The target was a DUF4489 domain-containing protein from Bacillota.

Target sequence, possibly a single domain: MDRVRIDTTNLKRPVVKLDFSSLIIFEAEDEEGGEHEVEVNLLFKLIRISKGEKEVIRCWSYLYEIDVENNINELEVEMKQPFTVTFCDKPCSTVCEYIMVVEGIDFEGEFDELRVVYPTLTAIAQSHC

Starting nanobody (VHH), numbered sequentially along the chain: QVQLVESGGGLVQPGGSLRLSCAASGFDFEFAGMNWYRQVPGQGLEWVTSINTVGATKYADSVKGRFTVSRDNPKSTVSLQMNSLKPEDTGVYYCMATDLLSGNAKHWGQGTQVTVSS

A model of the two together, with the target as the first chain:
């Protein structure tokens, strides 16, 4: 996905504001007739690496779910959805690397496309007053 | 160096069972999704099952109810219990890791042969 390195050596009691944005893209088509279900369930994990230790410091889920109980001949779902999250960290080390990773938890339906694109992770560090 | 080593393959009669194991080293196993694939003679590579970093599992329709995937993060191993084996399960079984910390780099094992024959 994306990663950023931040050096807080010259800051007192640093606070690191992390911002992540991406675009979740999927296109799903349904079977003919009957009940229809589309599900996209993604888990985003923010990982801090410092002094060789890796720690998951925050998670977010993305869930899109539609369940149609009609006997319709065709269902198409096309999504291009911004996904943006923010987290503030108080690290114990002067040099930290932050990584955002994404993993699928569950999927239902037939997908022509399913991607997370334009991942951008930024960090701003500031001294605590 | 990254390494995945499969074991537990062999010759078994139809209806029998085998347990495959895959030992991982050289990457953070905890942050990798683990997968089993198989190469059936004369056909392409077929996905069999996956187990993600939080333990959620998925199975190909052809193996549901017969195969069980599990992982042991302290030992850096993933296992595949294969029950009620059929001749069509014959093939070379590969372990694959999707390494989340390395930009979803895919790591492959060398494979282990499973033969189901009467």

All structures and binding outcomes here are computational predictions, not experimental measurements.

## Round 1: T53->A

Against the starting design, T53->A left the predicted advantage with the start, by a wide margin. In the binder's CDR2, T53 had hydrogen-bonded to target K45 and E103, while also packing against E103 and reaching it with a backbone hydrogen bond. Alanine has no hydroxyl and less surface to offer, and the variant could not be placed on the target with confidence. The mutation was dropped.

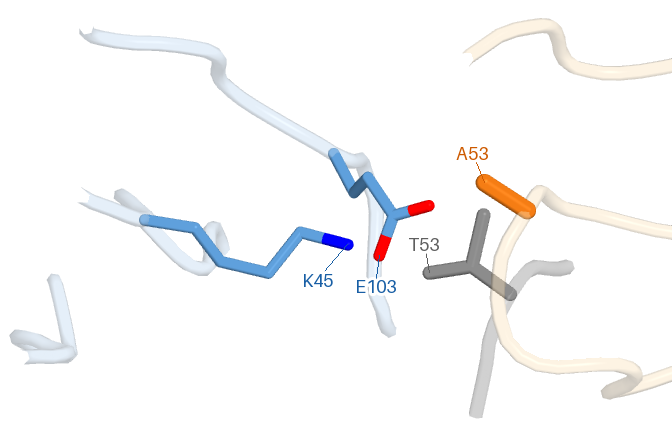
Binder T53->A beside target K45 and E103, with the old side chain in gray, the new one in orange and target residues in blue. These views use one predicted model apiece and draw its polar contacts as dashes; the text counts only contacts that most of the models share.

## Round 2: T53->N

With T53->N, the predicted interface was far worse than that of the working design, still the starting sequence. Asparagine can donate and accept hydrogen bonds, yet no reliable binding arrangement emerged. Its amide sits farther from the backbone than threonine's hydroxyl, which suggested that target K45 and E103 needed a polar group in a particular place. T53 stayed.

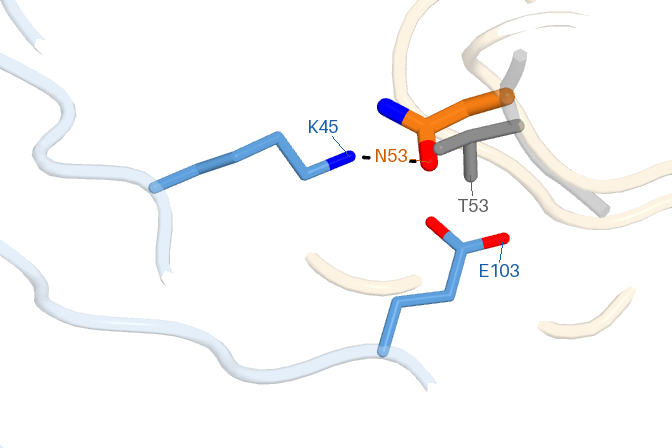
Binder T53->N, shown with target K45 and E103.

## Round 3: V54->E

Under V54->E, interaction with the target was predicted to be favored. Binder V54, in CDR2, had only packed against target L43. Glutamate kept that contact, added packing against target K45 and formed a salt bridge with it. The gain probably came from a side chain long enough to lie along both residues and end in a complementary charge. Binder D28 lost its packing against target K54 in this model, but the balance was positive and E54 entered the working design.

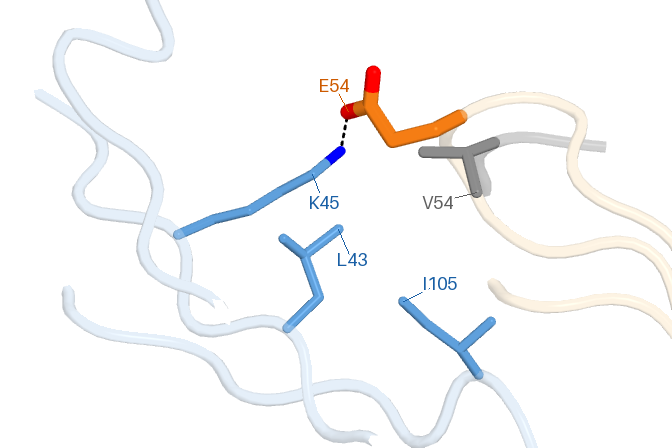
Binder V54->E, shown with target L43, K45 and I105.

## Round 4: L101->F

In the L101->F variant, the binder's predicted hold on the target was much weaker. Binder L101, in CDR3, had packed against target K54 and made a backbone hydrogen bond to target R3. Phenylalanine is also hydrophobic, but the modelling found no dependable placement for the variant. A rigid, larger ring may not have fitted where the branched leucine did, so L101 was retained.

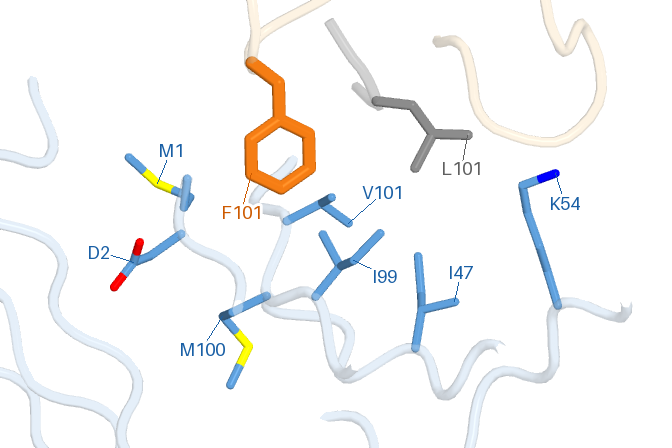
Binder L101->F laid onto the earlier design's pose, with target M1, D2, I47, K54, I99, M100 and V101.

## Round 5: A56->L

Our model estimated that A56->L boosted binding. Binder A56, in CDR2, had made no consistent contact with the target, whereas leucine reached target I105 and packed against it. Covering a hydrophobic side chain that alanine was too short to reach was the likely benefit. The working design now carried E54 and L56.

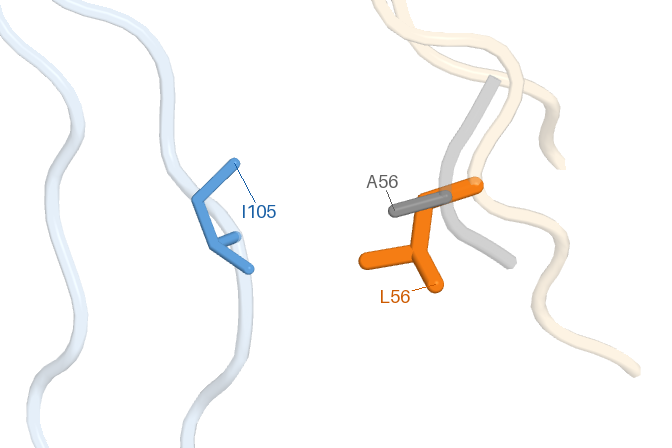
Binder A56->L, shown with target I105.

## Round 6: T53->S

Between T53->S and the working design, the predicted advantage went heavily to the working design. Serine keeps the hydroxyl and lacks only a methyl group, yet the variant had no trustworthy bound structure. A hydroxyl alone therefore seemed insufficient. Threonine's methyl may have supplied packing against target E103 while steadying the hydroxyl's orientation for hydrogen bonding. The mutation was discarded.

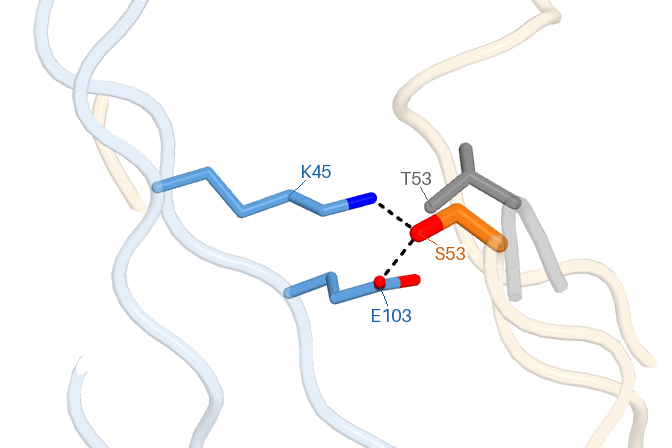
Binder T53->S, shown with target K45 and E103.

## Round 7: L100->K

The modelled interface for L100->K was far poorer than the working design's. Binder L100, in CDR3, had packed against target V101 and E103. Although lysine could in principle pair with that glutamate, the variant did not settle into a convincing complex. The position probably needed nonpolar coverage, and a charge there may have been costly to strip of water. L100 remained.

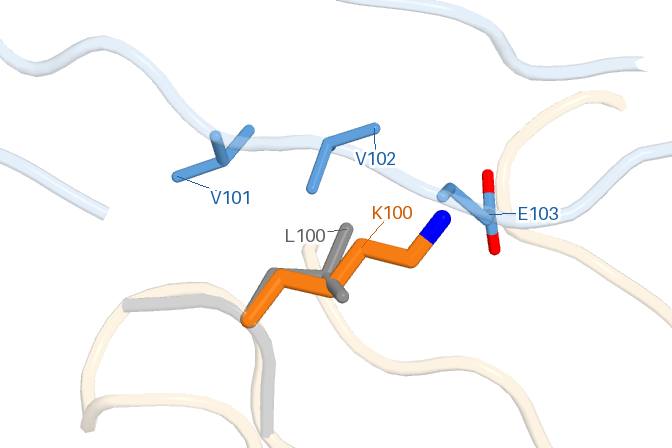
Binder L100->K laid onto the earlier design's pose, with target V101, V102 and E103.

## Round 8: E54->M

With E54->M, the interaction was computed to be disfavored. Methionine still packed against target L43, but both the salt bridge and the packing with target K45 disappeared. Valine and methionine had now each touched L43 alone, and each had fared worse than glutamate. This supported the inference that engaging K45 was what made binder E54 valuable, and it was kept.

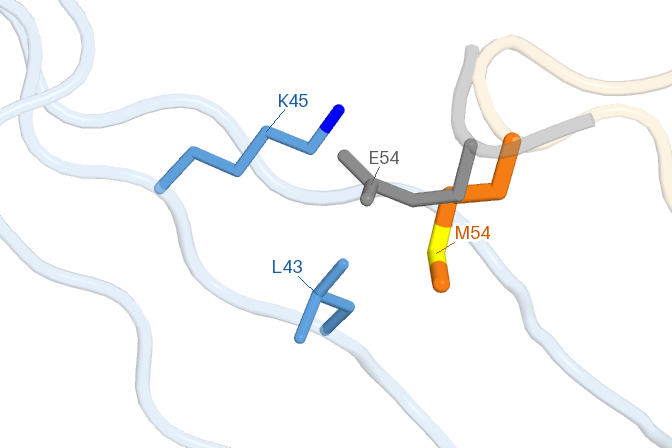
Binder E54->M, shown with target L43 and K45.

## Round 9: G33->Y

G33->Y was predicted to loosen the binder's hold greatly. Binder G33, in CDR1, had only grazed target E103. Tyrosine, for all its size, merely brushed target E103 and G104, while binder L56 lost its packing against target I105. The ring may have shifted the binder without earning a useful contact of its own. The working design kept its glycine.

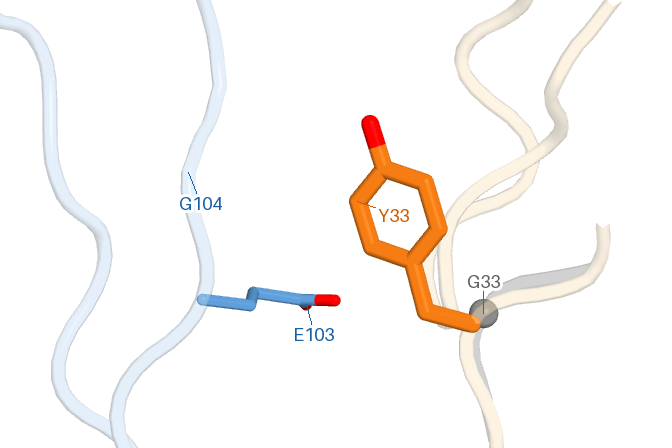
Binder G33->Y, shown with target E103 and G104.

## Round 10: D28->N

By the model's estimate, D28->N diminished binding. In the working design, CDR1 residue D28 formed a salt bridge with target K54 and was again packed against it. Asparagine, nearly the same shape but neutral, made only glancing contact with that lysine. So close a substitution pointed to the negative charge as the useful feature, and D28 was retained.

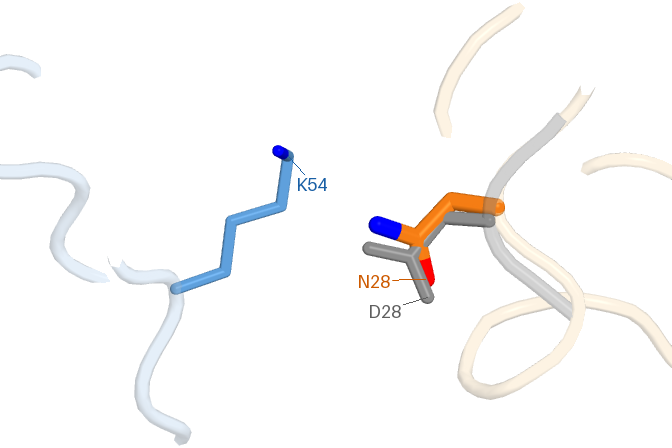
Binder D28->N, shown with target K54.

## Round 11: T53->I

T53->I versus the working design gave a large predicted advantage to the working design. Isoleucine, branched like threonine, kept the backbone hydrogen bond to target E103 and packed against target K45. However, the side-chain hydrogen bonds to both were gone, as was the packing on E103. Binder E54 also stopped packing against target L43 and K45, and binder L100 against E103. Branching without a hydroxyl appeared inadequate, and the extra bulk may have disturbed neighboring contacts. The mutation was set aside.

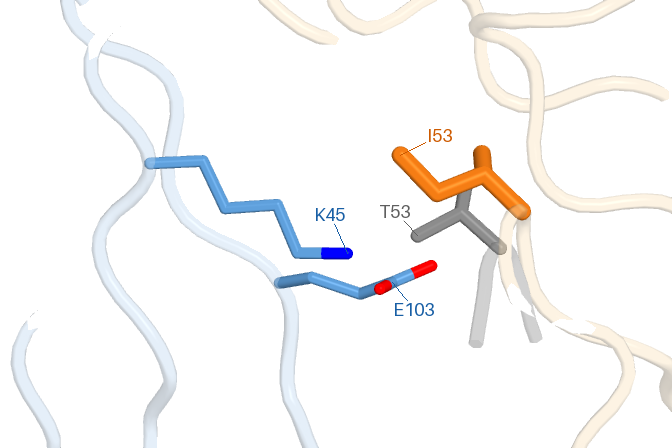
Binder T53->I, shown with target K45 and E103.

## Round 12: G33->K

For G33->K, the interface was expected to be worse than that of the working design, though the drop was smaller than with tyrosine. Lysine formed no salt bridge with target E103 and only skimmed it and target G104. Binder L56 again came off target I105. A nearby opposite charge seemed to be of little use without the geometry to pair with it, and G33 stayed.

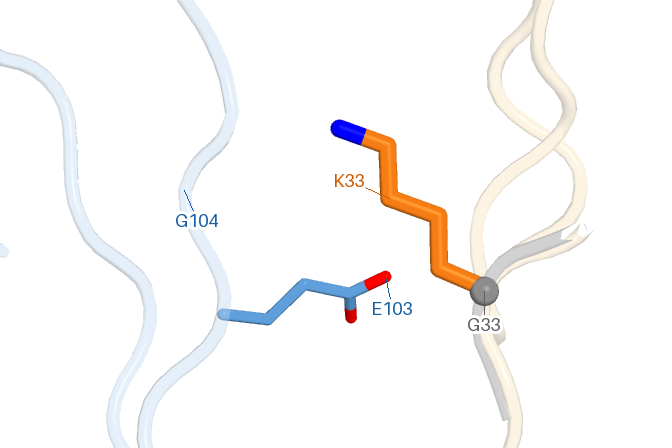
Binder G33->K, shown with target E103 and G104.

## Round 13: G33->E

Under G33->E, the predicted interaction was disfavored. Where glycine had made little contact, glutamate put a negative charge close to target E103. Binder E54 also ended up near that acid, and binder K58 lost its salt bridge to target D106. Repulsion plausibly contributed, but aromatic, basic and acidic replacements had all lost ground. The shared explanation may have been a lack of room for a large side chain, or a need for glycine's backbone freedom. The working design was unchanged.

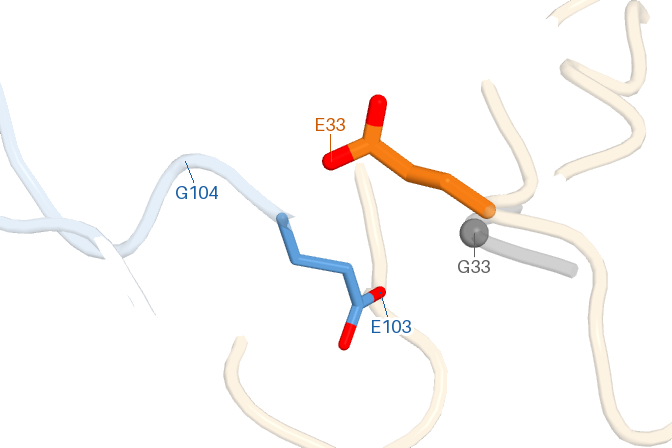
Binder G33->E, shown with target E103 and G104.

## Round 14: T53->K

In the T53->K variant, the computed hold on the target was far weaker, and its position on the target was uncertain. Threonine had hydrogen-bonded to both target K45 and E103. A long, positive side chain might attract E103, but would also bring a like charge toward K45. Together with alanine, asparagine, serine and isoleucine, this suggested that the site depended on threonine's combination of compact branching and a hydroxyl. T53 was kept.

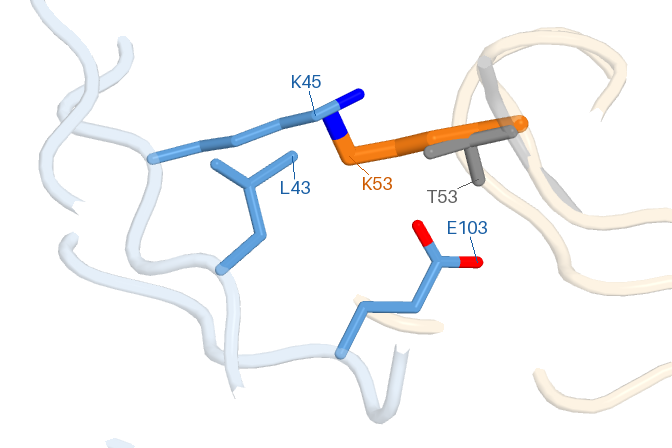
Binder T53->K laid onto the earlier design's pose, with target L43, K45 and E103.

## Round 15: N52->L

The model estimated that N52->L improved binding. In the working design, CDR2 residue N52 had packed against target E103. Leucine preserved that contact and extended it to target I105, probably suiting this surface better than a polar amide did. Meanwhile, binder L56 lost its contact with I105, and binder K58 its salt bridge with target D106. L52 appeared to have taken over the coverage of I105, so those two losses were not necessarily damaging in themselves. The mutation was carried forward.

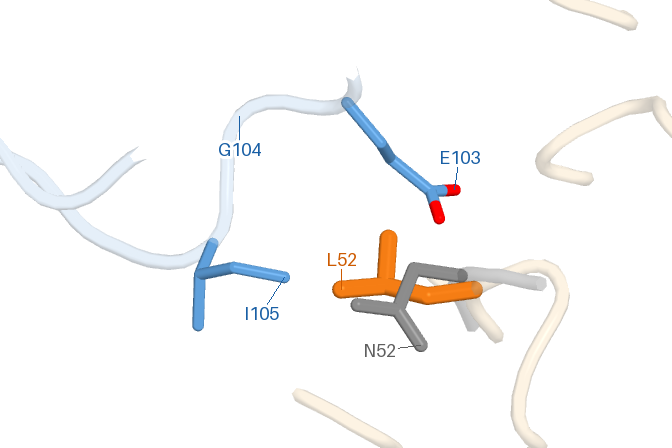
Binder N52->L, shown with target E103, G104 and I105.

## The final design and what the target wants

The best design combined V54->E, A56->L and N52->L, all in CDR2. It was predicted to bind far better than the start, with a confidently modelled interface.

Final sequence: QVQLVESGGGLVQPGGSLRLSCAASGFDFEFAGMNWYRQVPGQGLEWVTSILTEGLTKYADSVKGRFTVSRDNPKSTVSLQMNSLKPEDTGVYYCMATDLLSGNAKHWGQGTQVTVSS

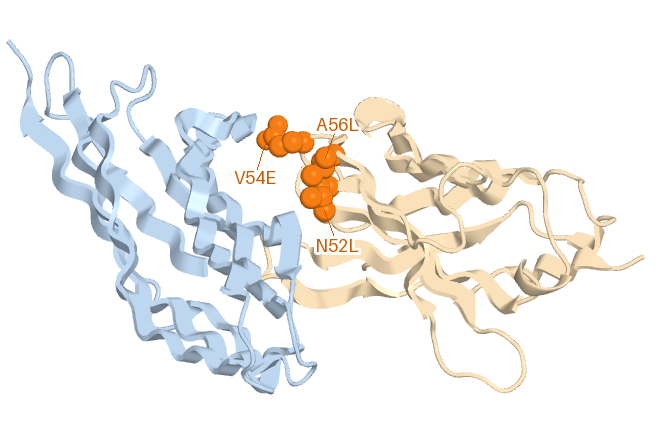
The whole final complex, with the target in pale blue, the binder in pale orange and side chains that differ from the start as orange spheres.

The predictions favored a binder that lay against the target's strands, with threonine at position 53 hydrogen-bonding to target K45 and E103. They favored acids opposite two target lysines, with binder E54 facing K45 and binder D28 facing K54. Leucine was preferred at binder position 52, against target E103 and I105; at 100, against target V101 and E103; and at 101, against target K54 and I99, with its backbone bonded to target R3. Binder L56 had helped when introduced, but whether it still mattered beside L52 was not tested.

Three more binder residues made contacts in the final model without ever being varied. F31 packed against target I47, K54 and V56, while K58 and N104 hydrogen-bonded to the target backbone at I105 and V102, respectively.

The predictions argued against replacing binder T53, even with serine, and against neutralizing D28 or E54. They also disfavored lysine at binder position 100, phenylalanine at 101, and large or charged side chains in place of G33. The modelled gains came from leaving this core intact and extending nearby CDR2 side chains, an acid toward target K45 and hydrophobic surface toward target I105.